Mutating a minibinder against Naegleria prefoldin subunit 1

The starting design was a 71-residue minibinder, modelled against prefoldin subunit 1 from Naegleria. The structures and effects described here came from computation rather than measurement, and may not reflect real binding.

Target sequence: MSEKSVSQLIEEQSQIQELIQTILIDQEQINQLRLKHKQASQAEQSIEKMKDDEKIWSCGAGGFFLLTSVKEMRETLSEEKNMCKQEQTELSKHVEESQKLLHSLDPHDVYKLQQQYLQ

Starting binder: GVLPIGHNPLYLFIPDEDEDDLLETFEAIDELLEDLLEELREEGGPEAEEEIEHAERARRRARQIIRRLRA

The predicted pose of the binder on its target:
Amino acid sequence: MSEKSVSQLIEEQSQIQELIQTILIDQEQINQLRLKHKQASQAEQSIEKMKDDEKIWSCGAGGFFLLTSVKEMRETLSEEKNMCKQEQTELSKHVEESQKLLHSLDPHDVYKLQQQYLQ
Amino acid sequence: GVLPIGHNPLYLFIPDEDEDDLLETFEAIDELLEDLLEELREEGGPEAEEEIEHAERARRRARQIIRRLRA
Repeated sequence: MSEKSVSQLIEEQSQIQELIQTILIDQEQINQLRLKHKQASQAEQSIEKMKDDEKIWSCGAGGFFLLTSVKEMRETLSEEKNMCKQEQTELSKHVEESQKLLHSLDPHDVYKLQQQYLQ
Repeated sequence: GVLPIGHNPLYLFIPDEDEDDLLETFEAIDELLEDLLEELREEGGPEAEEEIEHAERARRRARQIIRRLRA
């Protein structure tokens, strides 16, 4: 059993804590992307019965109105859903990699369990 | 008209009333937003707060458009 300095133990604990925070932030981002994907799906359903050449007014986040065709809005919503799904996949991979690194530094999940109780 | 999505602040869709009369269109939009705001305020809660803010911004913009069209 090698002896670790106090400085080495502090550094390892700091790395573990940073990794736990990264995982929590990424998981929250994934949750937001899932919500965004669900909202886009609901929007597609709300215009499902409309014809492609019909027009709708939409109000963007900036508070201005746009007149678009239903076809154009369907294409926009489909692209938004695809981008959400792609980003979710990339973040899930990052979370998986972070969890593996965390386990290698904390193989008995001592610090992970402590952080869960503090939140 | 009916707003196509209940409480989604990014997808406030309002069907065009099949008119070239923009004043009539935006007066209808203002009425729909008033009804939506009333419903959201009765529902309350944290989910409604963001939707109320978005609908209020949209209503302010619609009223600006109405004022310009009446001048």

The binder laid its second strand alongside a target strand, with I14 hydrogen bonding backbone to backbone with target W57. On one side, binder Y11 and F13 reached toward the target's helices, both touching A43 and L77. On the other, binder L22, T25, F26 and I29 in the first helix and R61 and A62 in the second covered a patch around target W57 and F65. Each trial was compared with the best design so far, called the baseline.

Trial 1. Introducing F26L and I65L gave a decline in predicted binding. Binder F26 had rested against target W57 and F65, while binder I65 only grazed the latter. The variant could not be placed reliably. Losing an aromatic ring between two aromatic partners was a plausible cause, though the mutations were not separated.

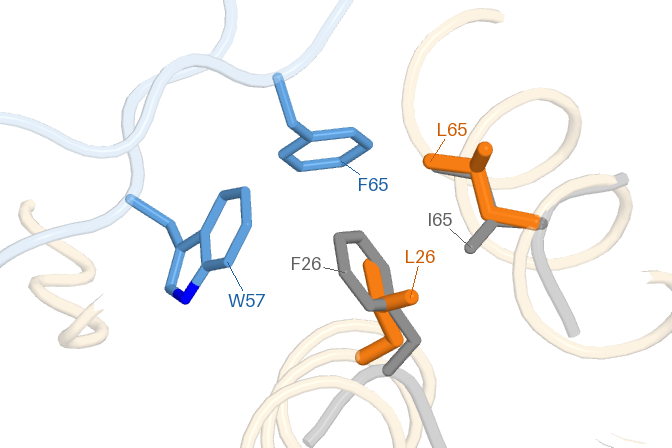
F26L and I65L overlaid on the baseline pose, with old side chains in gray, new ones in orange, and target W57 and F65 in blue. Throughout, dashed lines are the polar contacts of just the one model drawn; the text follows the consensus of the predictions, so the two can differ.

Trial 2. For the binder in complex with the target, L12P was predicted to reduce affinity. Binder L12 sat in the pairing strand, lightly touching target W57, S58 and C59. Proline lacks a backbone NH and fits poorly in most strands, which may explain why no dependable pose emerged.

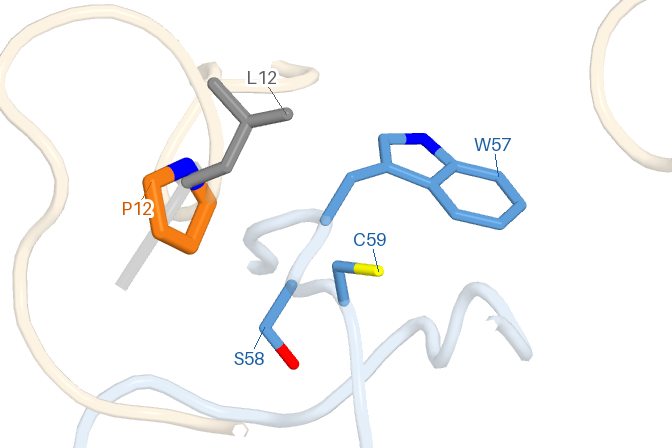
L12P beside target W57, S58 and C59.

Trial 3. Let's talk about P9N and H54F. Together they helped predicted binding and became the baseline. In the binder's loop, N9 brushed target C59, G60 and A61, where proline had made no lasting contact. In the second helix, F54 settled against target C59 and G60, which histidine had only skimmed; such small residues leave room for a flat, nonpolar ring. The pose also shifted. Binder H7 met target E80, L12 met target M73, and Y11 traded its contacts with target A43, L77 and E80 for a backbone hydrogen bond to C59. Neither mutation could take sole credit.

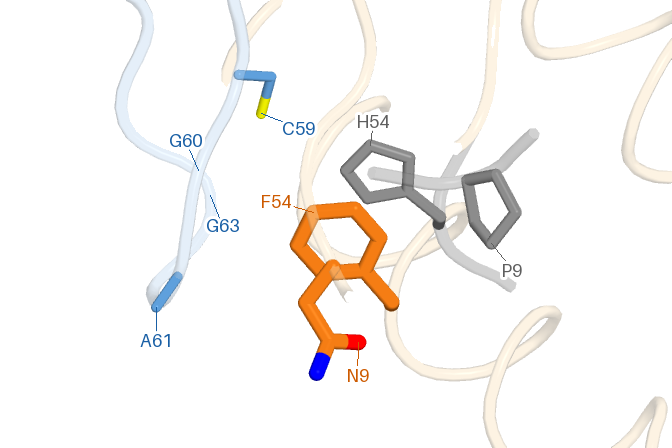
H54F and P9N with target C59, G60, A61 and G63.

Trial 4. Binding was evaluated for N9Q with T25M, which hurt it in the prediction. Binder N9 had lightly touched target C59 through A61, and T25 now only grazed target W57. Both replacements were longer, but the variant had no trustworthy pose, and those faint contacts did not explain the loss.

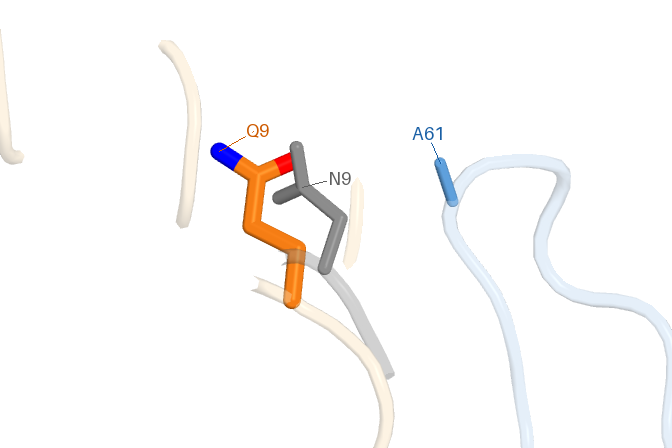
N9Q near target A61.

Trial 5. P15F with L33N seemed to diminish predicted affinity sharply. Binder P15 had sat at the edge of target M50, K55 and I56, and L33 at the edge of target F65. The new complex was too uncertain to read. A bulky ring may have disturbed the strand, or polar asparagine may have loosened the first helix.

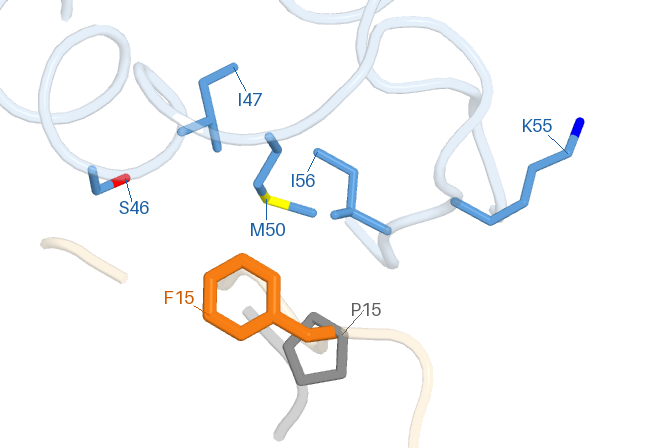
P15F among target S46, I47, M50, K55 and I56.

Trial 6. Think of A58W as a large downgrade to modelled binding. Binder A58, in the second helix, lay just within reach of target C59, G63 and F65. Tryptophan probably needed more room than that gap offered, although there was no reliable structure to show a clash.

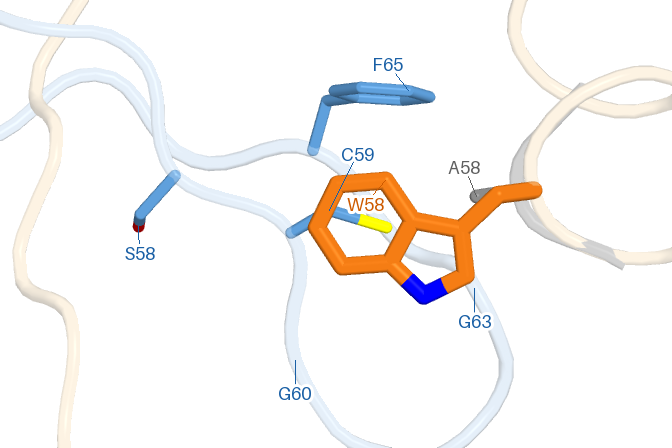
A58W overlaid on the baseline pose, near target C59, G63 and F65.

Trial 7. Introducing F54H and A62M brought a steep decline in predicted binding and left the placement uncertain. Binder F54 had covered target C59 and G60, and A62 had fitted against target F65. Restoring the more polar histidine may have weakened one contact, while methionine may have crowded the other.

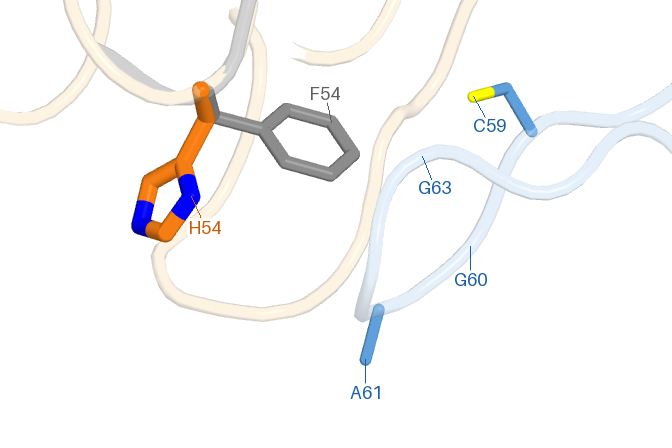
F54H overlaid on the baseline pose, with target C59, G60, A61 and G63.

Trial 8. In the modelled complex, F13I with F26M was an affinity-reducing change. In this baseline both binder phenylalanines leaned on target W57 and F65, and F13 also made a backbone hydrogen bond to W57. No clear pose resulted. Both replacements were hydrophobic, suggesting that ring shape mattered at one or both sites.

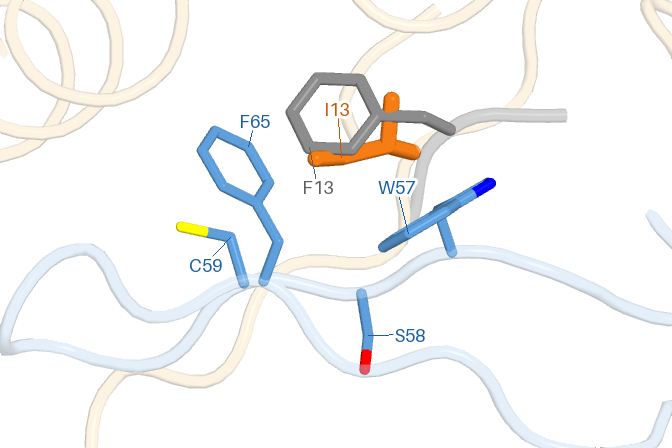
F13I beside target W57, S58, C59 and F65.

Trial 9. Let's talk about L12K. It hurt predicted binding, and the variant could not be positioned with confidence. Binder L12 had been nestled against target M73, a nonpolar neighbor that probably suited leucine better than charged lysine.

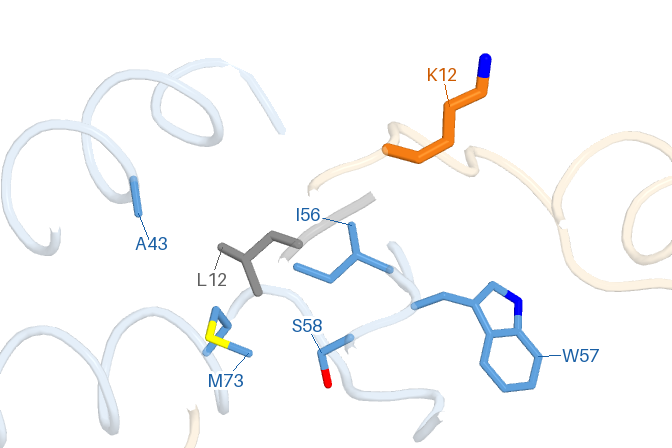
L12K overlaid on the baseline pose, near target A43, I56 and M73.

Trial 10. Binding was evaluated for N8E with L22D, which neither helped nor hurt it in the prediction, so the baseline stayed. Binder position 8 lost its contact with target K36, and D22 only grazed target W57, where leucine had sat snugly. Binder F13 moved from target W57 to S58, while P4 gained contact with target Q39 and L12 with target I56. The gains may have offset the losses.

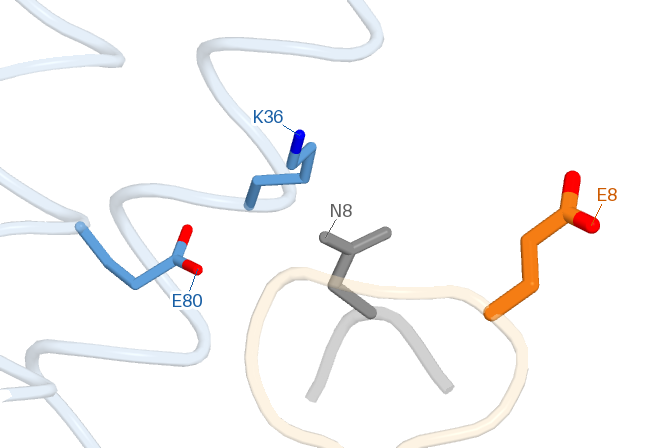
N8E with target K36 and E80.

Trial 11. L10E seemed to enhance predicted affinity greatly, and it was carried forward. Binder L10 had only skimmed target S58, C59, G60 and M73, whereas E10 lay against Q39 on a target helix. The pose shifted: binder N8 gained a hydrogen bond to the backbone of target Q39, and I5 moved from target A43 to M50 and I56. Binder H7 left target E80, and Y11 gave up its backbone bond to target C59, which now paired with binder L12. Binder F13 again sat between the target's strand and helices. Glutamate likely favored more polar surroundings than leucine, with the benefit coming from the wider rearrangement.

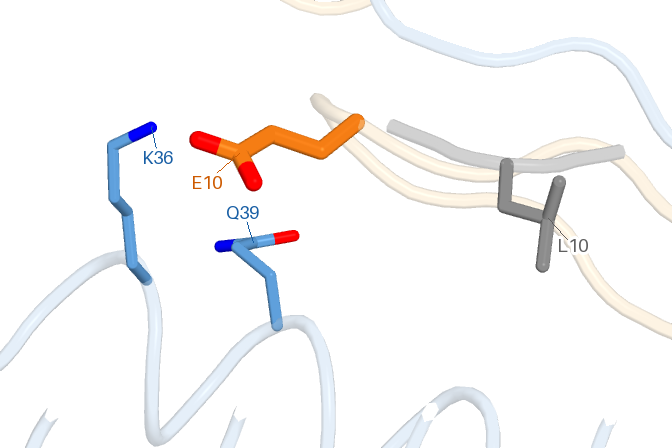
L10E near target K36 and Q39, with the old binder overlaid on the new pose.

Trial 12. Think of L12I as a neutral mutation for predicted binding; it was not kept. Isoleucine preserved the backbone hydrogen bond to target C59 but lost leucine's close fit against it, while binder I29 gained contact with target W57. Unlike proline or lysine, isoleucine is both nonpolar and well suited to strands, which may be why it was tolerated.

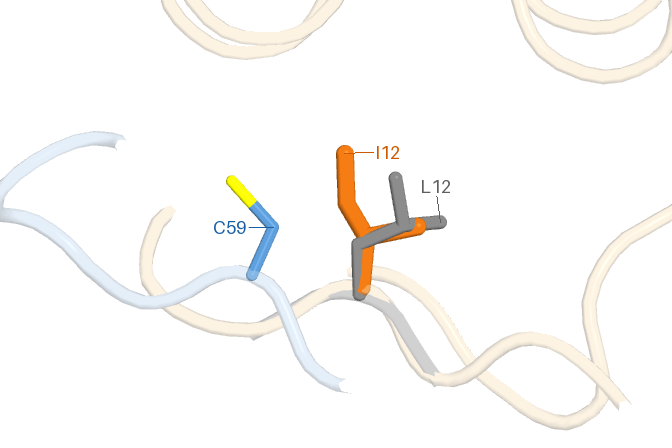
L12I beside target C59.

Trial 13. Introducing E10T and Y11S produced a large decline in predicted binding, with no credible pose. Binder E10 had rested on target Q39, and Y11 had spanned target Q39, A40, A43 and L77. Serine is too small to cover that surface, and threonine may have undone the loop arrangement. Either or both could have been responsible.

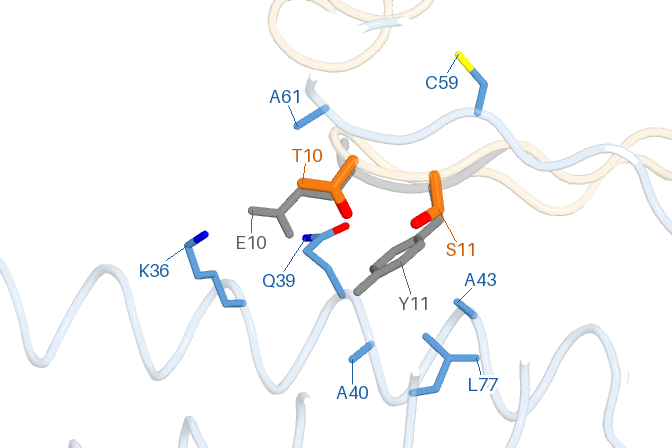
Y11S and E10T overlaid on the baseline pose, near target Q39, A40, A43 and L77.

Trial 14. For the binder in complex with the target, F26Y with R57A was predicted to reduce affinity severely. Binder F26 had pressed against target W57 and F65, while binder R57 only brushed target A61. The variant's placement was unresolved. Burying a hydroxyl in the aromatic cluster may have been costly, but losing the arginine could also have contributed.

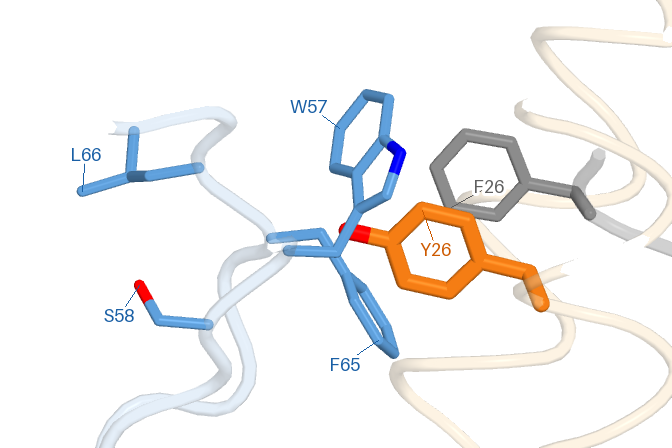
F26Y overlaid on the baseline pose, with target W57, S58, F65 and L66.

Trial 15. Let's talk about D16L and L22F. The pair hurt predicted binding badly. Binder D16, in the loop after the pairing strand, had contacted target K55, W57 and L67; leucine kept only K55. Binder F22, despite its size, made less contact with target W57 than L22 had. Farther away, binder I5 lost target S46 and I56, and N8 lost a hydrogen bond to target Q39, suggesting that a poor local fit had spread.

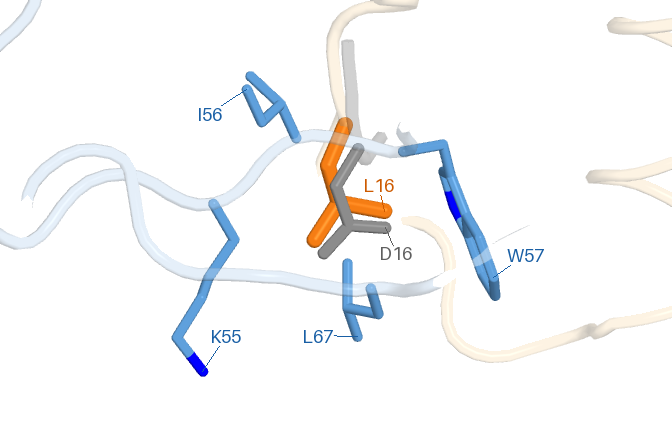
D16L with target K55, I56, W57 and L67.

Trial 16. Binding was evaluated for L33Q, which hurt it greatly in the prediction and left no reliable pose. Binder L33 had made only glancing contact with target F65, too little to explain the drop. The leucine may instead have supported the binder's own hydrophobic core, which would also fit the loss when L33N accompanied P15F.

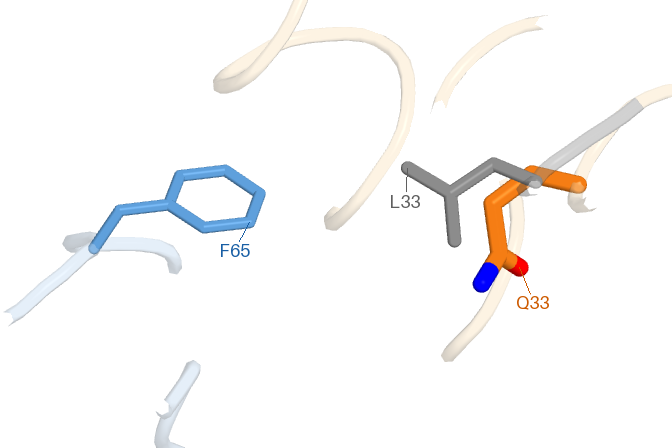
L33Q overlaid on the baseline pose, beside target F65.

Trial 17. D16L with A28D seemed to leave predicted affinity intact, and the baseline was retained. Binder L16 held target K55 and L67 but lost W57, while position 28 made no consistent contact before or after. Binder E10 and R57 both gained hydrogen bonds to the backbone of target A61. This pointed to L22F as the likelier problem in trial 15, although A28D might have compensated here.

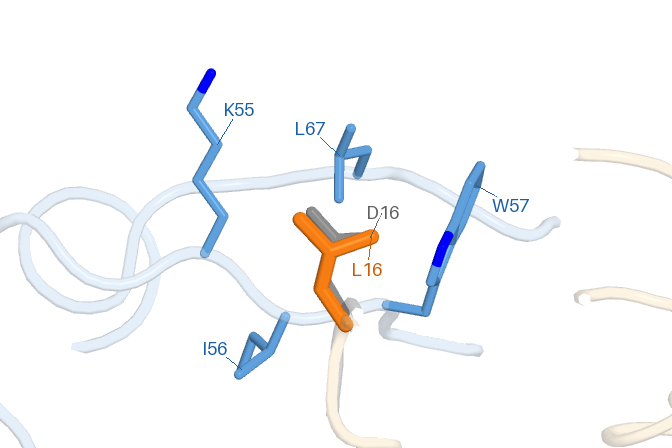
D16L beside target K55, I56, W57 and L67.

The best design was the one from trial 11, carrying P9N, L10E and H54F. Its interface was modelled with confidence, and it was predicted to bind far better than the start.

Final binder: GVLPIGHNNEYLFIPDEDEDDLLETFEAIDELLEDLLEELREEGGPEAEEEIEFAERARRRARQIIRRLRA

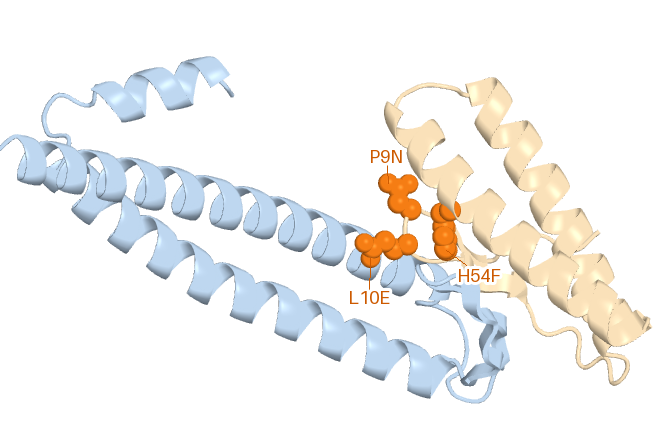
The whole final complex, with the target in pale blue, the binder in pale orange, and side chains that differ from the start as orange spheres.

The predictions for this target favored a binder that paired with its strand, through backbone bonds from binder L12 and I14 to target C59 and W57. Position 12 accepted leucine or isoleucine. Toward the target's helices, the favored design placed aromatic Y11 and F13 against target A43 and L77, nonpolar I5 against target M50 and I56, and a polar loop of N8, N9 and E10 around target Q39. Glutamate at position 10 was the only gain traced to a single mutation.

Across the strand, the predictions favored hydrophobic cover for target W57 and F65, with phenylalanine at binder position 26, support from L22 and I29, and small alanines at 58 and 62. Binder R61 also lay over target F65, and F54 over target C59 and G60. The clearest things to avoid were proline or lysine at binder position 12, tryptophan at 58, and a polar residue such as glutamine at 33. Replacing binder Y11, F13, F26 or F54, or enlarging L22 or A62, also looked unfavorable, though that evidence came only from paired mutations.